# Nanobody substitutions against a putative sterol carrier protein from Bacillota

Target, the putative sterol carrier protein: MSARDELQELVEKMNANPQHIASEKDRIYQINLEESGPLQIVFKAGQVQVVEGAAPDAEVTLIMNEKNFSKMLKDKLNTTMAFMTGGLKVEGKMGLALKLQEIVKLYQ

Starting nanobody, numbered sequentially rather than by an antibody scheme: QWQLVESGGGLVQAGGSLRLSCTASGRTVGIYLDGWYRQTAGNEREWVAFINIAGKTLYADSVKGRFTISRDNAKNTVYLQMNSLKPEDTAVYYCARSVLDLDELYVRTYWGQGTPVTVSS

This is the structural model for those sequences.
Amino acid sequence: MSARDELQELVEKMNANPQHIASEKDRIYQINLEESGPLQIVFKAGQVQVVEGAAPDAEVTLIMNEKNFSKMLKDKLNTTMAFMTGGLKVEGKMGLALKLQEIVKLYQ
Amino acid sequence: QWQLVESGGGLVQAGGSLRLSCTASGRTVGIYLDGWYRQTAGNEREWVAFINIAGKTLYADSVKGRFTISRDNAKNTVYLQMNSLKPEDTAVYYCARSVLDLDELYVRTYWGQGTPVTVSS
Repeated sequence: MSARDELQELVEKMNANPQHIASEKDRIYQINLEESGPLQIVFKAGQVQVVEGAAPDAEVTLIMNEKNFSKMLKDKLNTTMAFMTGGLKVEGKMGLALKLQEIVKLYQ
Repeated sequence: QWQLVESGGGLVQAGGSLRLSCTASGRTVGIYLDGWYRQTAGNEREWVAFINIAGKTLYADSVKGRFTISRDNAKNTVYLQMNSLKPEDTAVYYCARSVLDLDELYVRTYWGQGTPVTVSS
């Protein structure tokens, strides 16, 4: 199962039980997968969707390989430590990366 | 104001070696991480190597065992030792420093101007 398939499963779980995302502000998380290219995790109106490609207006860009993205989706990646060790590259609002981690944790 | 300046690029035969240097001209406030990237015409910059403030290193698979990143804190300089060079290593090499601003929790990456490396067959 690819990390993109894992993301889609998680997104379906979030939308089916939106209690932990209902109050989230509209946001785009830009995810650049080193092997397969860019995607976006889009929170809008209490729902979440995956959009292919780059979002020039995203407030945070997270760059990582697919193994680390799979770990992140399973709440097995320490975001701060991954940044400090180079396994996660960040541009922009690091605090949003931490917020995304907390949302993921709530759906484990 | 500080900036990153690369040097050490040039023309080298396949199998040869080069050592790139990246010097920060002033003090960087915050937590920072240094790396080397490379770029060929028409392609995105490719990450090559990384060293964090504690000295931990990480390498792209394409360069493991051939390239070594290191740092000399007294000279404010990060090095990339490139051995067993291949024509595929031909690129403009950039050093980069990603700085985490703890007050804003914001990461900004600063880039050098680039130093060309050509590996001839």

All structures and binding effects described here are computed predictions, and none has been tested by experiment.

## L105A

Modelling of L105A indicated severely impaired binding relative to the starting design, the first incumbent. In the binder's CDR3, Leu105 had rested against target Gly95 and formed backbone-to-backbone hydrogen bonds with target Met94 and Gly95. The mutant could not be placed reliably on the target. Alanine retains those backbone groups, which suggested that the leucine side chain itself mattered.

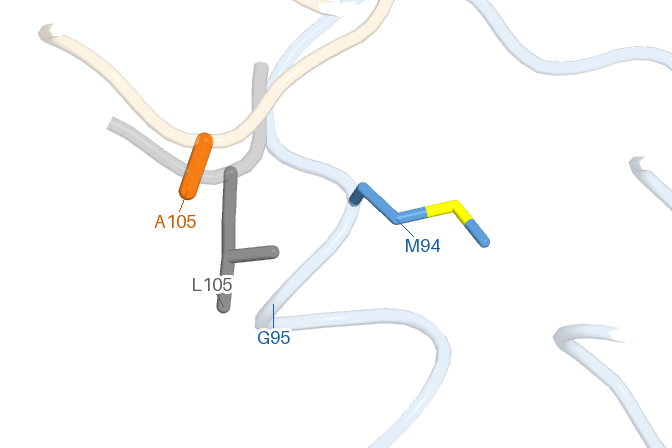
L105A laid onto the earlier design's pose, with the old side chain in gray, the new one in orange and target Met94 and Gly95 in blue. Throughout, dashed lines are the polar contacts of just the one model drawn; the description keeps to bonds found in a majority of the models.

## L105K

Next to the incumbent, the L105K mutant was predicted to bind far worse, and its position on the target was uncertain. Lysine offers length, but it is unbranched, flexible and charged, and it probably could not reproduce leucine's nonpolar fit against target Gly95.

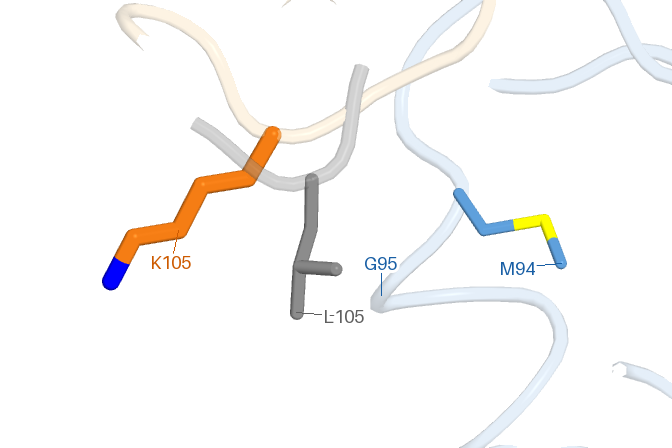
L105K laid onto the earlier pose, beside target Met94 and Gly95.

## I53L

I53L was predicted to benefit binding, and this mutant became the incumbent. Neither isoleucine nor leucine at this CDR2 position touched the target consistently, so the contacts did not explain the gain.

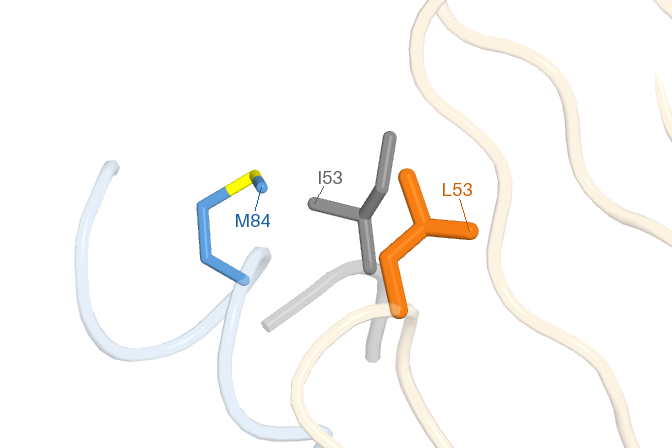
I53L, shown with target Met84.

## V107Y

With V107Y, modelled binding deteriorated sharply versus the incumbent. Val107 in CDR3 had nestled among target Phe83, Val90 and Met94 while its backbone hydrogen-bonded to that of target Gly92. No dependable complex emerged with tyrosine. Its large ring may have overfilled this hydrophobic patch and pushed the backbones apart.

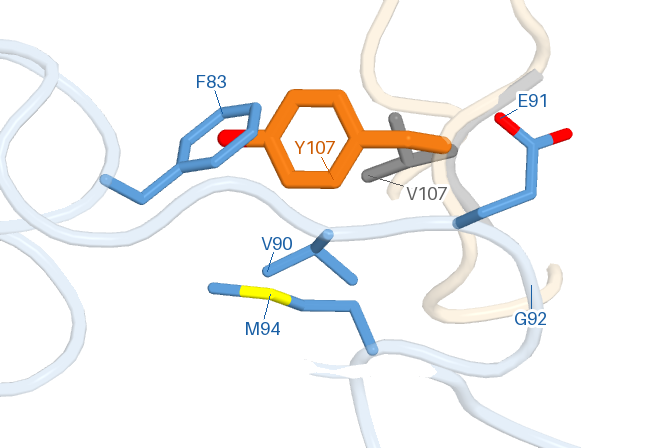
V107Y superimposed on the earlier pose, with target Phe83, Val90, Gly92 and Met94.

## L100I

Against the incumbent, L100I was predicted to leave the nanobody a much poorer binder. Leu100 in CDR3 had lain against target Phe83 and Met94, whereas the mutant had no well-defined binding mode. Isoleucine matches leucine in size but branches closer to the backbone, so shape appeared to matter here beyond hydrophobicity alone.

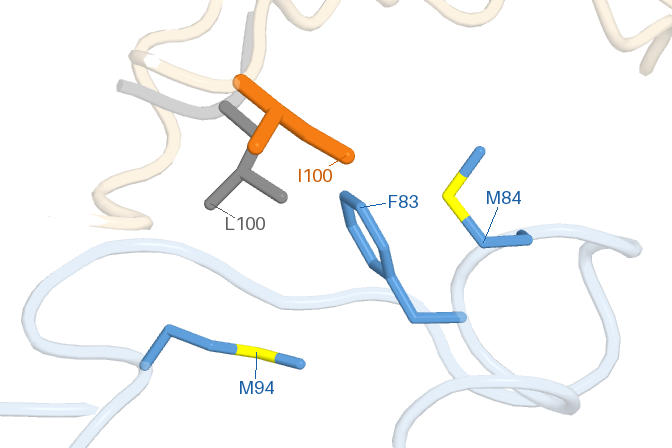
L100I laid onto the earlier pose, with target Phe83, Met84 and Met94.

## L33Y

With L33Y, binding was expected to increase relative to the incumbent. Leu33 in CDR1 had contacted target Phe83 and Met84. Tyrosine kept the Phe83 contact and exchanged Met84 for target Lys89. An aromatic ring can lie along the hydrocarbon stem of a lysine, which may have accounted for the gain. The incumbent now carried I53L+L33Y.

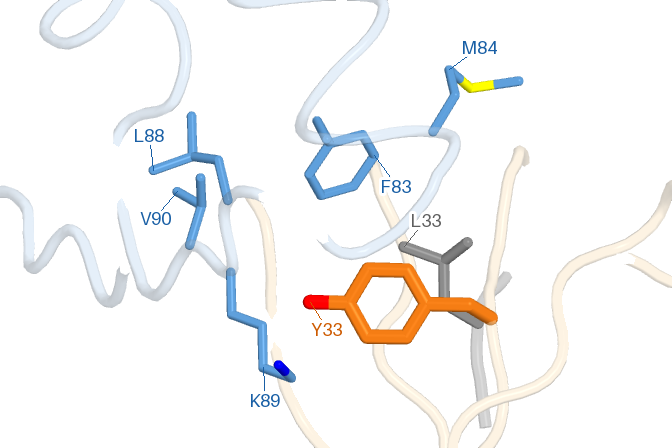
L33Y, shown with target Phe83, Met84 and Lys89.

## L58Y+V107M

The computed result for L58Y+V107M was greatly impaired binding, with no trustworthy placement on the target. Leu58 in CDR2 had covered target Gly86, and binder Val107 had occupied the patch formed by target Phe83, Val90 and Met94. Either longer side chain could have crowded its site, and their effects could not be separated.

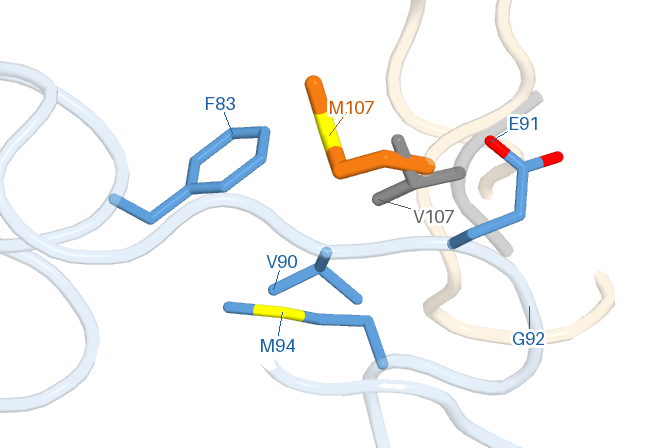
V107M from this mutant, laid onto the earlier pose with target Phe83, Val90 and Met94.

## V107Y+T109R

Compared with the incumbent, V107Y+T109R bound far worse in the model, and its bound arrangement was unresolved. Thr109 in CDR3 had hydrogen-bonded to target Glu91 through both backbone and side chain. Arginine could in principle pair with that glutamate, but it did not rescue V107Y, which had already fared badly alone. The effect of T109R itself remained unknown.

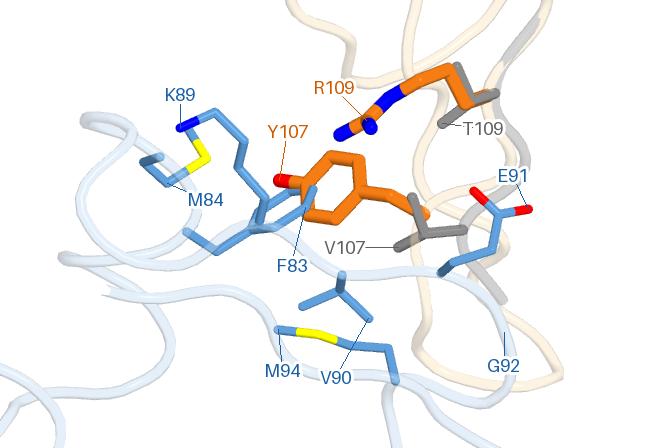
V107Y+T109R superimposed on the earlier pose, with target Phe83, Val90, Glu91 and Met94.

## Y33L+K56I

Y33L+K56I was computed to be beneficial for binding relative to the incumbent. Restoring binder Leu33 traded target Lys89 back for Met84 while keeping Phe83. In CDR2, Ile56 lay against target Thr85 as Lys56 had, and binder Phe50 gained contact with target Met84.

This mutant became the incumbent. It differed only by K56I from the earlier, lower-ranked I53L design, which pointed to isoleucine as the useful change. A compact nonpolar side chain plausibly suited the methyl group of target Thr85 better than a mobile, charged one. Tyrosine at binder position 33 was never tested alongside Ile56.

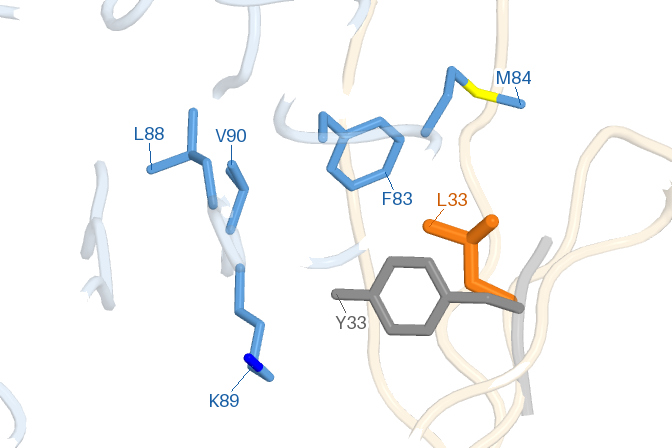
Y33L, shown with target Phe83, Met84 and Lys89.

## L100E+Y106Q

For L100E+Y106Q, predicted binding fell steeply versus the incumbent, and no convincing complex formed. Glutamate put a charge where binder Leu100 had met the nonpolar target residues Phe83 and Met94. Glutamine removed the ring of CDR3 Tyr106, a residue that had lain along target Gly92 and Lys93. Either substitution, or both, could have been responsible.

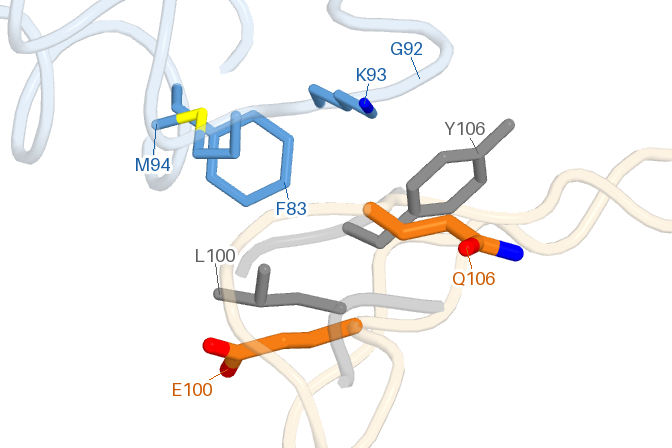
L100E+Y106Q laid onto the earlier pose, with target Phe83, Gly92, Lys93 and Met94.

## F50R+Y106H

F50R+Y106H was predicted to make a far poorer binder than the incumbent. Phe50 in CDR2 had spanned target Met84, Thr85 and Gly86, a stretch with no acidic side chain to complement arginine. Histidine at binder position 106 offered target Gly92 and Lys93 a smaller, more polar ring. The mutant's placement was uncertain, and neither substitution could be singled out.

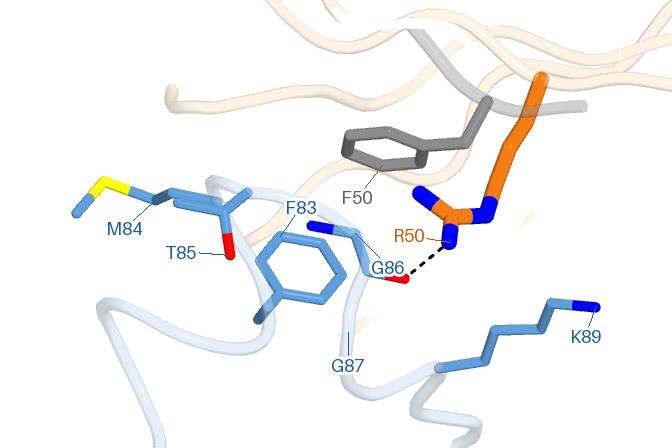
F50R, shown with target Met84, Thr85 and Gly86.

## Y106Q+V107F

Once Y106Q+V107F was introduced, binding was expected to decrease greatly relative to the incumbent, and the model settled on no reliable orientation. The pair removed a ring beside target Gly92 and Lys93 and added one at the patch around target Val90. Crowding by phenylalanine would be consistent with V107Y, although Y106Q may also have contributed.

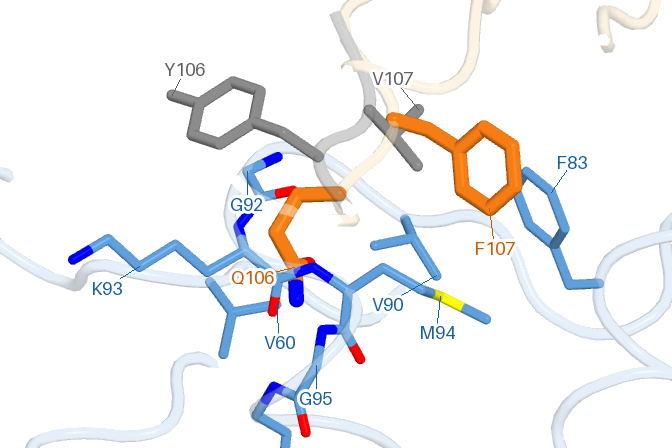
Y106Q+V107F superimposed on the earlier pose, with target Phe83, Val90, Gly92, Lys93 and Met94.

## F50L

Modelling of F50L indicated strongly impaired binding compared with the incumbent. Leucine still reached target Gly86 but lost phenylalanine's contacts with target Met84 and Thr85. Binder Leu33 also lost touch with target Phe83, and a new hydrogen bond from framework Trp47 to target Glu34 did not compensate. The broad, flat ring seemed both to cover this surface and to help seat neighbouring binder residues.

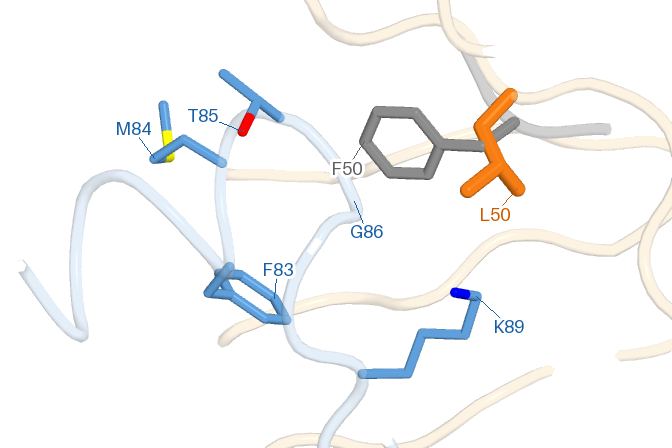
F50L, shown with target Phe83, Met84, Thr85 and Gly86.

## L105G

Next to the incumbent, the L105G mutant was predicted to bind much worse and could not be positioned with any certainty. In the incumbent, Leu105 touched target Gly95 and shared a backbone hydrogen bond with target Met94. Glycine removed the side chain entirely, probably sacrificing that packing and perhaps loosening CDR3 as well.

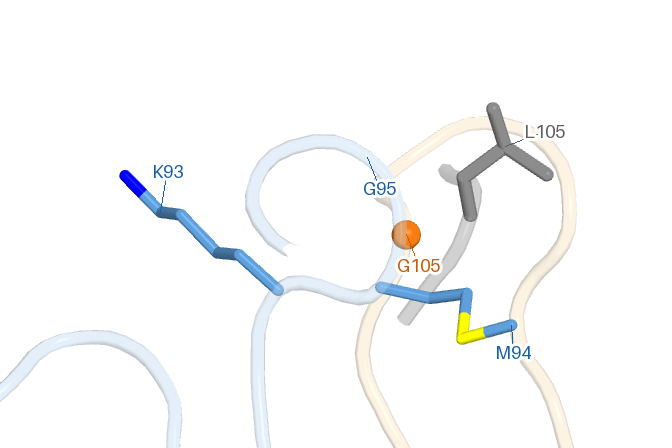
L105G laid onto the earlier pose, with target Lys93, Met94 and Gly95.

## L105V

L105V was predicted to be highly detrimental to binding relative to the incumbent, again without a dependable bound structure. Valine is nonpolar, but it is shorter than leucine and branches earlier. Together with the alanine, lysine and glycine mutants, this suggested that the site beside target Gly95 called for leucine's particular reach and shape.

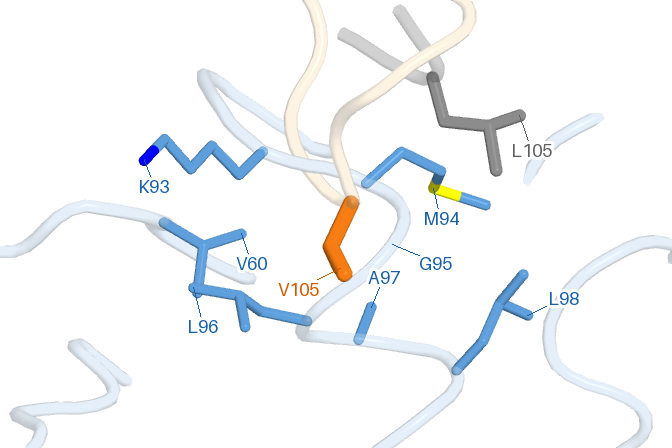
L105V superimposed on the earlier pose, with target Met94, Gly95 and Leu96.

## V107I

With V107I, computed binding deteriorated severely versus the incumbent, and no clear binding mode remained. Isoleucine keeps valine's branching and hydrophobicity and adds just one methylene group. The result implied that the space among target Phe83, Val90 and Met94 had very little room to spare.

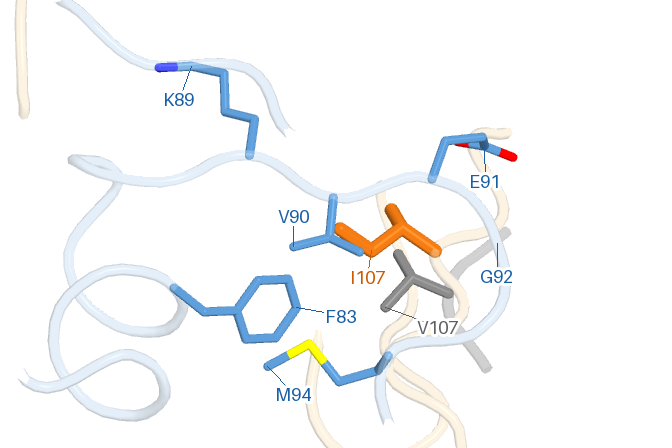
V107I laid onto the earlier pose, with target Phe83, Val90, Gly92 and Met94.

## The final design and what the target favors

The best design carried I53L+K56I, with position 33 back at leucine: QWQLVESGGGLVQAGGSLRLSCTASGRTVGIYLDGWYRQTAGNEREWVAFINLAGITLYADSVKGRFTISRDNAKNTVYLQMNSLKPEDTAVYYCARSVLDLDELYVRTYWGQGTPVTVSS

It was predicted to bind far better than the starting design, although confidence in its modelled interface was only moderate.

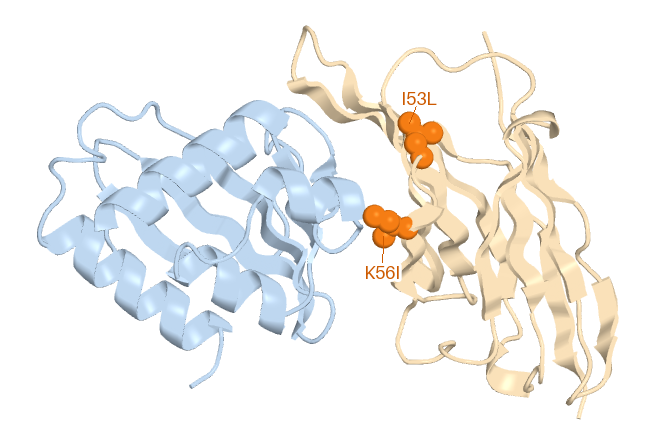
The whole final complex, with the target in pale blue, the binder in pale orange and the side chains changed by I53L+K56I as orange spheres.

The predictions favored a closely fitted CDR3, with Leu100 against target Phe83 and Met94, a small Val107 among those residues and target Val90, and Leu105 over target Gly95. Backbone hydrogen bonds tied this loop to target Gly92 and Met94. Binder Tyr106, along target Gly92 and Lys93, and binder Thr109, bonded to target Glu91, were changed only in paired mutants, so the case for keeping them was less direct.

Around target Met84, Thr85 and Gly86, the predictions favored an aromatic phenylalanine at binder position 50 and a nonpolar isoleucine at 56, with leucine at 53 helping for no evident reason. Binder position 33 accommodated either leucine or tyrosine. Binder Ile31, Trp47, Asn52 and Leu58 also made contact, but their individual preferences were not established.

The substitutions to avoid, on these predictions, were added bulk at binder position 107, shorter or charged side chains at 105, isoleucine at 100 and loss of the ring at 50. At these positions the modelled target wanted nonpolar side chains of a particular shape, and even conservative replacements were costly.